Nanobody variants against a peptidase A2 domain-containing protein

The target was a peptidase A2 domain-containing protein from unclassified Elusimicrobiota.

Target sequence, possibly a single domain: MDPPVVRSARTMLMPYIPVAIINIVNGQRFDCYALIDSGASMSLFPAVVATAIGIGQVENDMGESFCGIASQQATGYPHAVRLEVGGNGFDTSIYFSQQVGEETLLLGMKGFFDLFTVKIDTKKERIELAVIGGK

Starting nanobody, numbered sequentially along the chain: EVQLVESGGGLVQPGGSLRLSCAASGRIPNNLYMGWFRQAPGKGRELVASISAFGRKTYYPDSVEGRFTISRDNAKRMVYLQMNSLRAEDTAVYYCAAGMFMRSVDDVLYWGQGTQVTVSS

Structure prediction before any mutation:
């Protein structure tokens, strides 16, 4: 499945892909462009996205610290969601944080790269995803 | 397909007010900046207002600061531009725009068709 690469400026391509984040309990969805980021230890989204899909309590006892800009620590909380990519749905976990800006929508090592092998071809302006496990 | 459709343009006297509306249709991503650009005859498009996906950040150039206000209603998929204290130099075609960022025309993923605003003097 080959979601398109979204250009943010003429001098640099960024690997944004169109996805939907779906609350598996109520079916509410948040359609977005999210950044594929192998430098992020987890898939990380702003808490307002959790609110938008009806997750009423973002904080839980499974919070994990992560390091933000200027070495300030912040906390993200994992929630099970359905990730829709290329018309296909995948169960995964996304961390939500009240301490990141609304532009921070990252698909990281936990929650994305543990589901997909990712090929980025900047010359062809293409991103290819293959489900790990070959099924 | 994503479409942006502007409305609310028209003729107004100097010092008057107009409110522009932009309706988004199709499956537009929910995390886009929205903005308004304007284009006077013989000139390029210039950004006059932008608003982040959840409304927490806004930007206005000095030429309209304090007179124009951008807002959005995500539930209705609407973006608004309230224009007060209008001047002759505000005469232009106004375009609704959406993109991952909203700093210049190069950031825009989706454009509306435009609505004419004329301030008579």
């Amino acid at each position: 499945m080959d979601p398109p690469v979204v250009r943010s400026a003429r001098t640099m391509l960024m690997p944004y892909i169109p996805v939907a984040i779906i609350n598996i309990v109520n079916g509410q969805r948040f359609d977005c462009y999210a950044l594929i980021d192998s430098g992020a230890s987890m898939s990380l989204f702003p808490a307002v996205v959790a609110t938008a899909i009806g997750i009423g309590q973002v904080e839980n006892d499974m919070g994990e610290s992560f390091c933000g800009i200027a070495s300030q620590q912040a906390t993200g909380y994992p929630h099970a969601v359905r990730l829709e990519v290329g018309g296909n749905g995948f169960d995964t976990s996304i961390y939500f944080s009240q301490q990141v800006g609304e532009e921070t929508l990252l698909l990281g090592m936990k929650g994305f790269f543990d589901l997909f092998t990712v090929k980025i071809d900047t010359k062809k302006e293409r991103i290819e995803l293959a489900v790990i496990g070959g099924k | 397909e994503v479409q942006l459709v502007e409305s609310g343009g028209g003729l107004v006297q100097p010092g008057g007010s107009l409110r522009l509306s932009c309706a988004a249709s199709g499956r537009i991503p929910n995390n886009l900046y929205m903005g308004w650009f304007r284009q006077a005859p013989g000139k390029g498009r210039e950004l006059v207002a932008s608003i982040s996906a959840f409304g927490r950040k806004t930007y206005y150039p000095d030429s309209v600061e304090g007179r124009f206000t951008i807002s959005r209603d995500n539930a209705k998929r609407m973006v608004y531009l309230q224009m007060n204290s209008l001047r002759a130099e505000d005469t232009a075609v106004y375009y609704c725009a959406a993109g991952m960022f909203m700093r210049s025309v190069d950031d825009v993923l989706y454009w509306g068709q435009g609505t004419q605003v004329t301030v008579s003097s």

All structures were predicted, and every binding outcome was computed from their interfaces rather than measured.

The first variant was Asn31Val, in CDR1. The binder's Asn31 lay against target Phe30, Cys32 and Leu105 and hydrogen-bonded to the backbone of target Tyr33. Against the starting design, the edit was predicted to make a far poorer binder, so the start remained the current lead. The variant could not be placed reliably on the target. Valine's side chain cannot form a hydrogen bond, and losing that link to the target's strand was a likely cause.

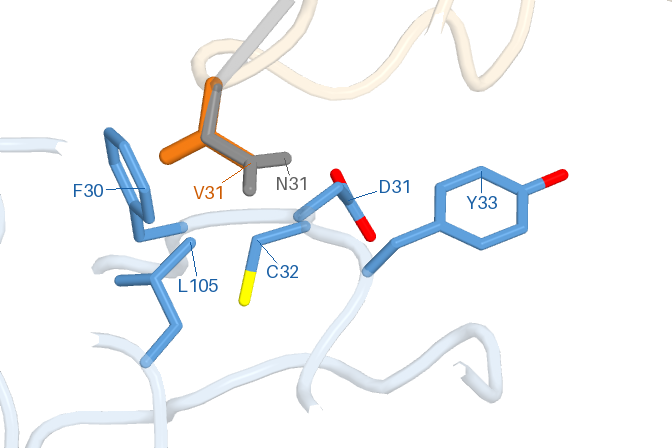
Asn31Val, with the old side chain in gray, the new one in orange and target Phe30, Asp31, Cys32, Tyr33 and Leu105 in blue. Only one of the repeated predictions is pictured each time, with dashes for its possible hydrogen bonds; the text follows the consensus of the predictions, so the two can differ.

Asn30Arg/Asn31Phe changed the same residue and its neighbour Asn30, which touched target Phe30 and Asp31 and hydrogen-bonded to the latter's backbone. The computed outcome, relative to the current lead, was a loss, and both edits were dropped. No dependable binding geometry emerged. Phenylalanine is bulky and also lacks the amide, although the arginine may have contributed.

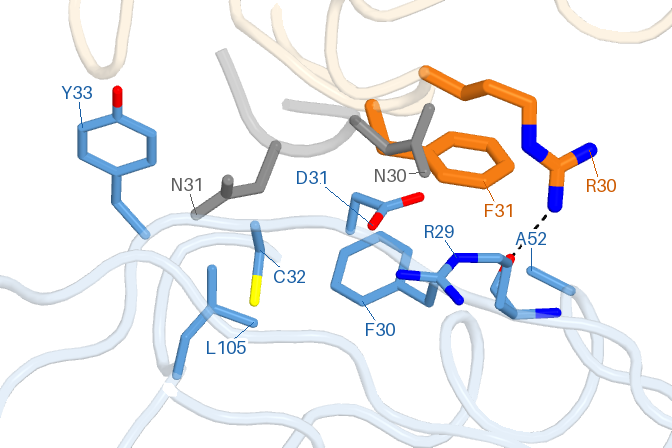
Asn30Arg/Asn31Phe beside target Arg29 through Tyr33, Ala52 and Leu105.

Arg27Asn/Asp107Asn removed two charges. Arg27 in CDR1 sat near the similarly charged target Arg29, and Asp107 in CDR3 grazed target Ser8. Predicted affinity stayed about level, and the current lead was retained. Neither asparagine held a lasting contact, and binder Phe101 left target Ser8. Any relief of repulsion was apparently small or offset.

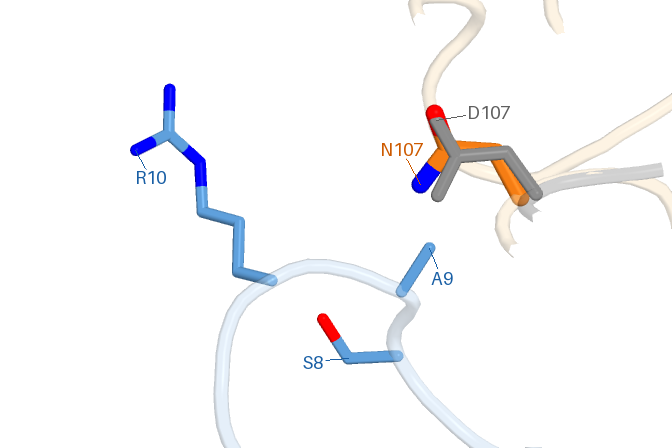
Asp107Asn near target Ser8, Ala9 and Arg10.

Phe54Leu/Met100Ile exchanged two hydrophobic residues. Phe54 in CDR2 rested on target Phe30, Val48 and Glu102, with a backbone hydrogen bond to Glu102, while Met100 in CDR3 met target Tyr16 and Tyr33. The pair was expected to bind more tightly and became the current lead. Leu54 kept all but the Phe30 contact, and Ile100 kept both tyrosines. The binder shifted, losing the bond from its Arg56 backbone to target Glu102 and the contact of its Phe101 with target Ser8. The stiffer isoleucine may have suited the tyrosine rings, but neither edit was tested alone.

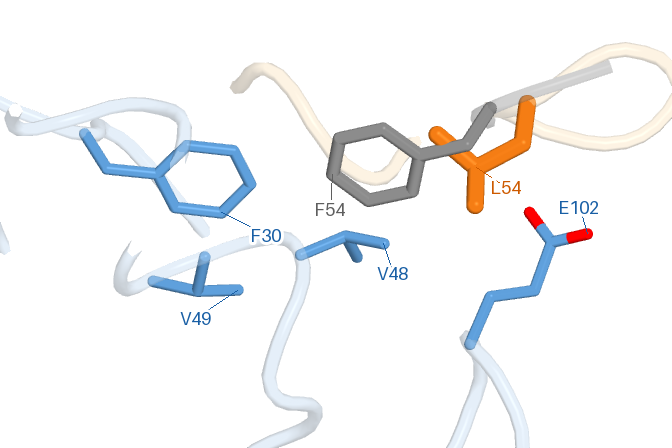
Phe54Leu with target Phe30, Val48, Val49 and Glu102.

Pro29Tyr/Asn31Leu fell in CDR1, where Pro29 touched target Cys32 and Tyr33. Asn31 now touched target Cys32 and Leu105 and still bonded to the target's backbone. The prediction marked this as a much worse binder, and it was set aside. Its position on the target was too uncertain to read contacts. Leucine is close to asparagine in size, which again suggested a need for the amide, though removing proline could also have loosened the loop.

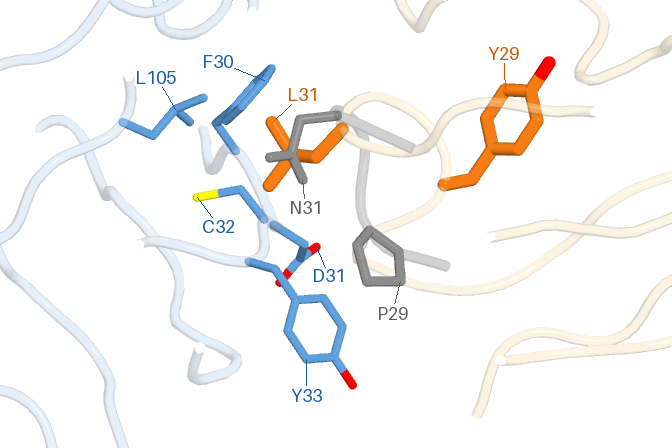
Pro29Tyr/Asn31Leu laid onto the earlier pose, with target Phe30 through Tyr33 and Leu105.

Ile100Val/Phe101Asn altered adjacent CDR3 residues. Both leaned on target Tyr16, and Ile100 also met target Tyr33. Against the current lead, the variant was predicted to be a poorer binder and was not kept. Val100 retained both tyrosines and, along with binder Leu109, picked up target Ala9, but Asn101 found no stable partner. Losing the aromatic contact plausibly cost more than Ala9 supplied, and the smaller valine may have added to the cost.

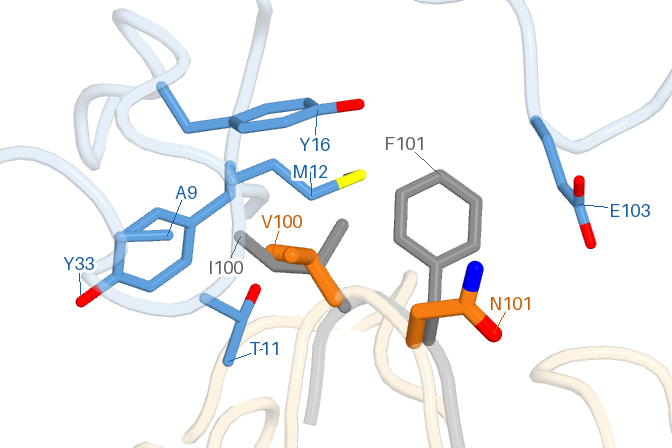
Ile100Val/Phe101Asn with target Ala9, Thr11, Met12, Tyr16, Tyr33 and Glu103.

Asn31Asp/Asp107Ile replaced the asparagine bonded to the backbone of target Tyr33 and an aspartate that only brushed target Thr11. The modelled result was a large loss, leaving the current lead in place. There was no trustworthy bound arrangement to inspect. Aspartate has nearly the shape of asparagine, but its charged side chain cannot donate a hydrogen bond and is costly to bury. That fitted the other results at position 31, although Ile107 could not be excluded as a cause.

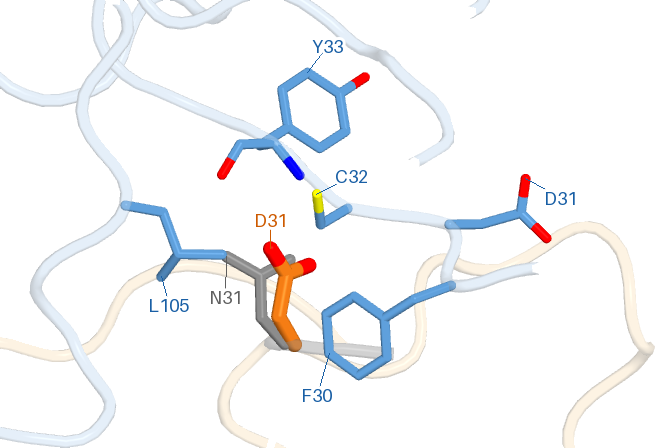
Asn31Asp superposed on the earlier pose, with target Phe30 through Tyr33 and Leu105.

Leu54Phe/Arg56Leu restored the original ring in CDR2 and removed a nearby charge. Leu54 had contacted target Val48 and Glu102, while Arg56 scarcely reached Glu102. Computed affinity held roughly steady, and the edits were not carried forward. In a shifted pose, Phe54 regained target Phe30, Leu56 lay against target Glu102, and binder Leu32 met target Tyr33. The added contacts brought no clear benefit, suggesting that either leucine or phenylalanine could serve at position 54.

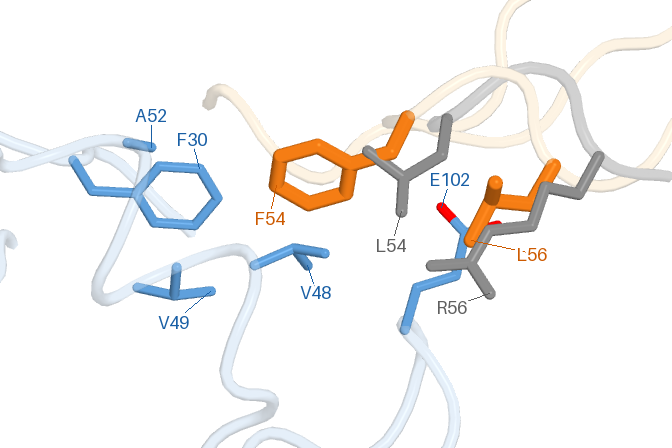
Leu54Phe/Arg56Leu with target Phe30, Val48, Val49, Ala52 and Glu102.

Pro29Lys/Asn30Glu put opposite charges side by side in CDR1. Pro29 had rested on target Cys32 and Tyr33, and Asn30 had touched target Phe30 while pairing with the backbone of target Asp31. The variant was expected to hold the target more tightly and became the current lead. Lys29 kept proline's partners and added target Pro18 and Asp31, while Glu30 preserved the hydrogen bonds despite lying near that same acid. Binder Leu32 gained target Tyr33 and binder Phe101 gained target Glu103, though binder Arg27 stopped resting on Asp31. Lysine's longer reach and positive charge may have suited this stretch, but its effect was not isolated.

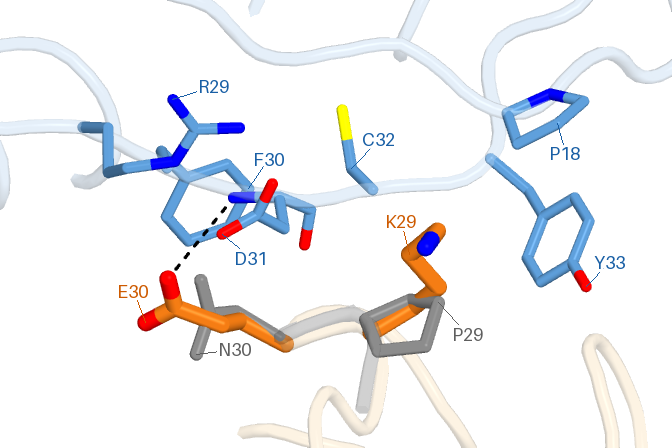
Pro29Lys/Asn30Glu beside target Pro18 and Arg29 through Tyr33.

Lys57Arg/Phe101Lys changed a CDR2 lysine that formed a salt bridge with target Glu103 and the CDR3 ring that touched target Tyr16 and Glu103. It was assessed as a worse binder in the prediction and was discarded. Both new residues formed salt bridges with Glu103, but position 101 lost Tyr16. As in the variant with asparagine there, the missing ring was a plausible cause, and an extra ion pair did not appear to compensate.

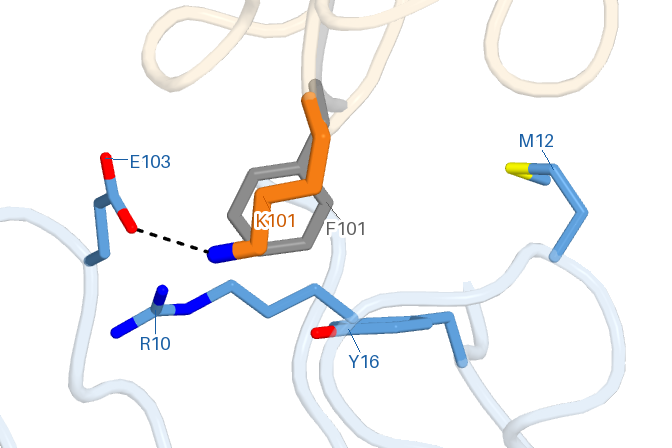
Phe101Lys with target Arg10, Met12, Tyr16 and Glu103.

Tyr33Trp/Arg103Ile enlarged the binder's Tyr33 in CDR1, which lay against target Glu103 and hydrogen-bonded to it, and replaced a CDR3 arginine with no regular target contact. Against the current lead, the pair was predicted to give a far poorer binder and was rejected. Trp33 kept both interactions, Ile103 stayed unengaged, and binder Phe101 lost target Glu103. The larger ring might have crowded that site, but the contacts did not explain so large a drop.

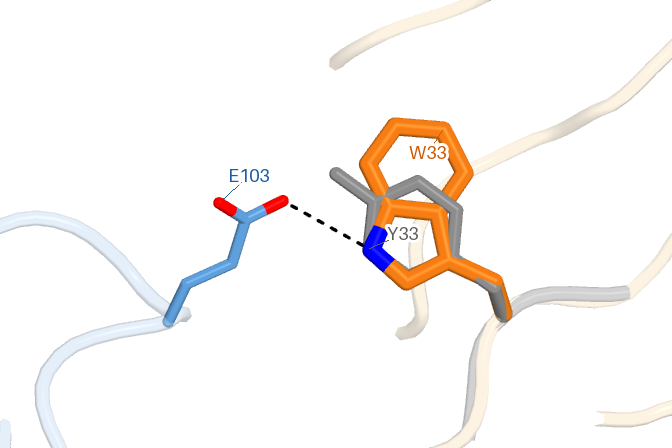
Tyr33Trp beside target Glu103, with the old binder laid onto the new pose.

Lys29His/Leu54His edited CDR1 and CDR2 together. Lys29 had spanned target Pro18, Asp31, Cys32 and Tyr33, and Leu54 had met target Val48 and Glu102. The computed binding outcome was a heavy loss, and the current lead stood. The model gave no reliable placement. Histidine might have lacked lysine's reach or been too polar beside Val48, and the two effects could not be separated.

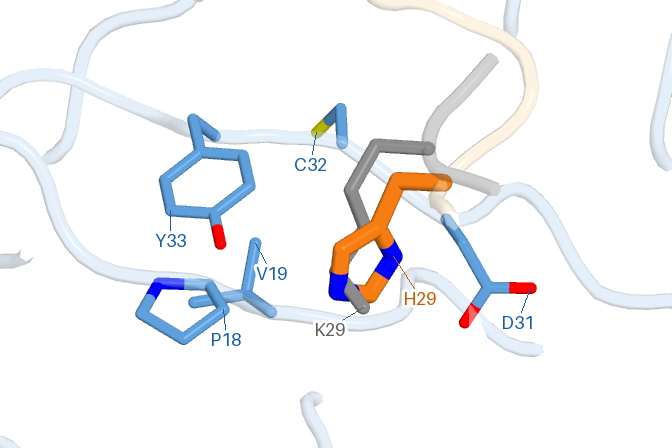
Lys29His with target Pro18, Val19, Asp31, Cys32 and Tyr33.

Ser52Asn was a single edit to a CDR2 serine that hydrogen-bonded to target Glu102. Predicted affinity fell sharply, so serine stayed. Asn52 still bonded to Glu102 and now also pressed against it, while binder Phe101 lost target Glu103. The contact changes were modest for such a fall, but the site may have had room only for a small hydrogen-bond donor.

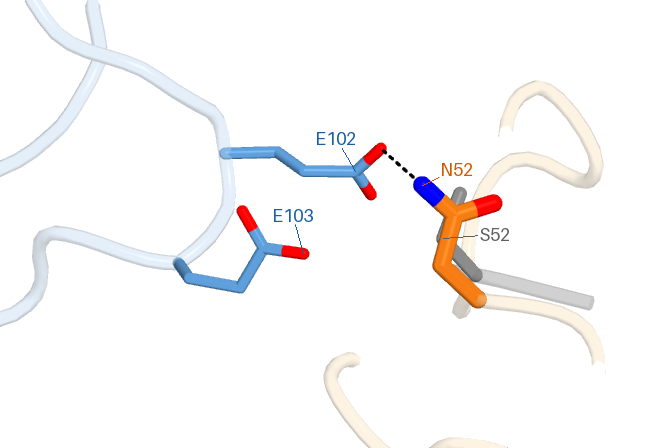
Ser52Asn beside target Glu102 and Glu103.

Glu30Lys/Asp107Glu reversed a CDR1 charge and lengthened a CDR3 acid. Glu30 had touched target Phe30 and bonded to the backbone of target Asp31, close to its negative charge, whereas Asp107 had no consistent partner. The variant was expected to bind about as tightly as the current lead and was not adopted. Lys30 kept Phe30 and the backbone-to-backbone bond, shedding both the like-charge pairing and the other hydrogen bond. Glu107 remained free, and binder Lys57 settled against target Glu103. The backbone at position 30 seemed to matter more than its charge.

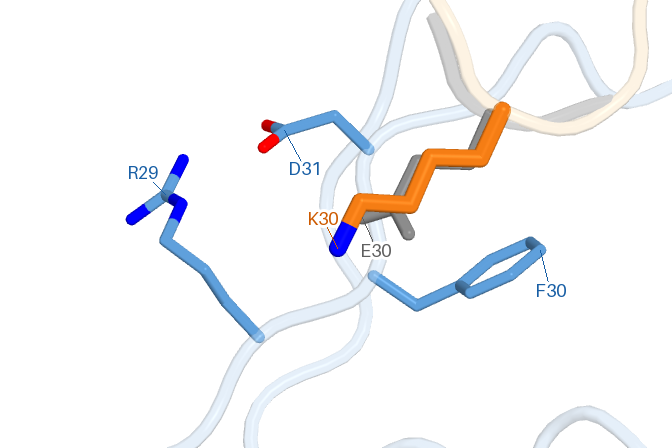
Glu30Lys with target Arg29, Phe30 and Asp31.

Gly55Tyr added a large side chain at a CDR2 position that had made no sustained contact with the target. The prediction rated it a better binder, and it became the current lead. Tyr55 lay against target Val48 and Glu102 and bonded to Glu102 through its backbone. The pose shifted, bringing binder Asn31 and Leu54 onto target Phe30, while binder Ala53 lost its backbone bond to Glu102 and binder Lys57 lost its salt bridge to target Glu103. The gain belonged to this one edit, probably because covering more hydrophobic surface outweighed the polar links given up.

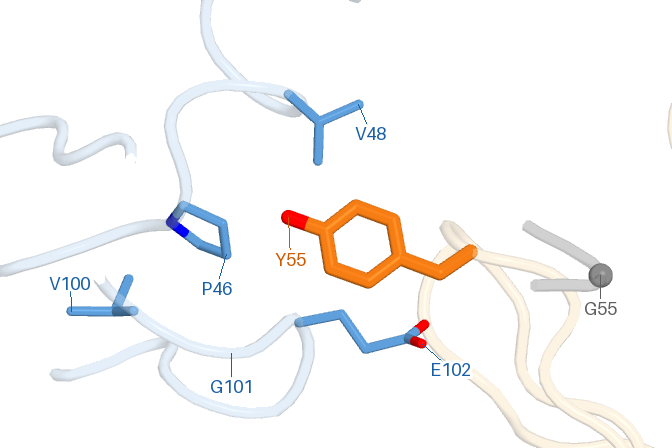
Gly55Tyr with target Pro46, Val48, Val100, Gly101 and Glu102, the old binder laid onto the new pose.

Gly99Ala added a methyl group to a CDR3 residue with no persistent target contact. Against the current lead, it was predicted to leave binding essentially unchanged, and glycine was retained. Ala99 did not engage the target either, so the methyl was presumably tolerated without contributing.

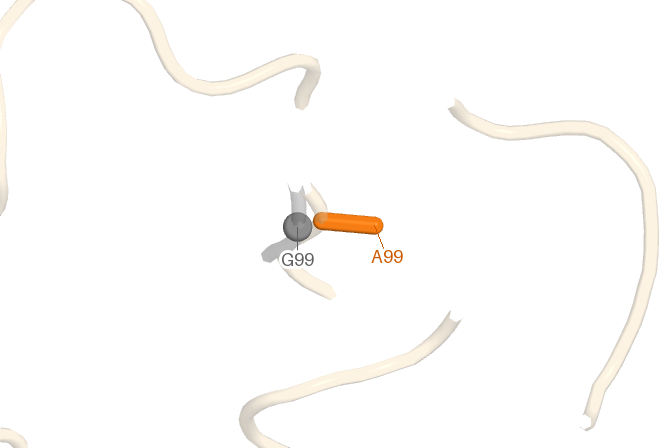
Gly99Ala, with no target residue near enough to be drawn.

The best design overall carried Pro29Lys/Asn30Glu/Phe54Leu/Gly55Tyr/Met100Ile. It was predicted to bind far better than the start, and its interface was modelled with confidence.

Final sequence: EVQLVESGGGLVQPGGSLRLSCAASGRIKENLYMGWFRQAPGKGRELVASISALYRKTYYPDSVEGRFTISRDNAKRMVYLQMNSLRAEDTAVYYCAAGIFMRSVDDVLYWGQGTQVTVSS

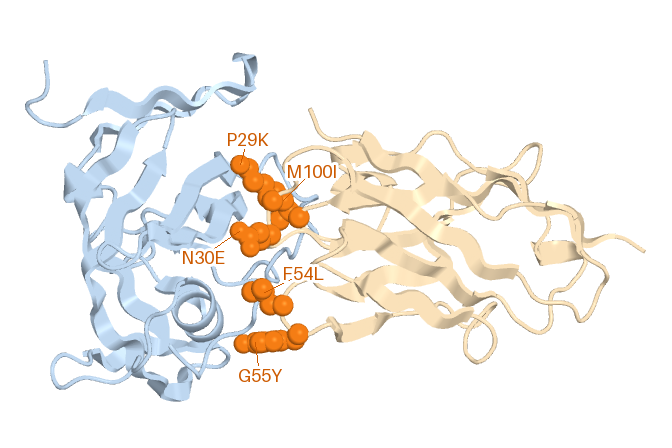
The whole final complex, with the target in pale blue, the binder in pale orange and the side chains that differ from the start as orange spheres.

The predictions favored a CDR1 fitted along the target strand from Phe30 to Tyr33. On the binder, that meant asparagine at 31 for its bond to the target backbone, preserved backbone pairing at 30, where either charge was tolerated, and lysine at 29 reaching target Pro18 and Asp31. Around target Val48 and Glu102, they favored the small Ser52, leucine or phenylalanine at 54, and tyrosine at 55. Binder Tyr33 held target Glu103, while the hydrophobic Ile100 and aromatic Phe101 covered target Tyr16, with Ile100 also meeting target Tyr33.

The predictions argued most directly against valine at 31 and asparagine at 52, and every other replacement tried for Asn31 also came with a loss. With the caution due to paired edits, they disfavored tyrosine or histidine at 29, tryptophan at 33, histidine at 54, and a polar or charged residue in place of Phe101. Adjusting charge at binder positions 27, 30 and 107 offered little. The clearest predicted benefit came from adding packing near target Val48 while keeping the side-chain hydrogen bonds of binder Asn31, Tyr33 and Ser52.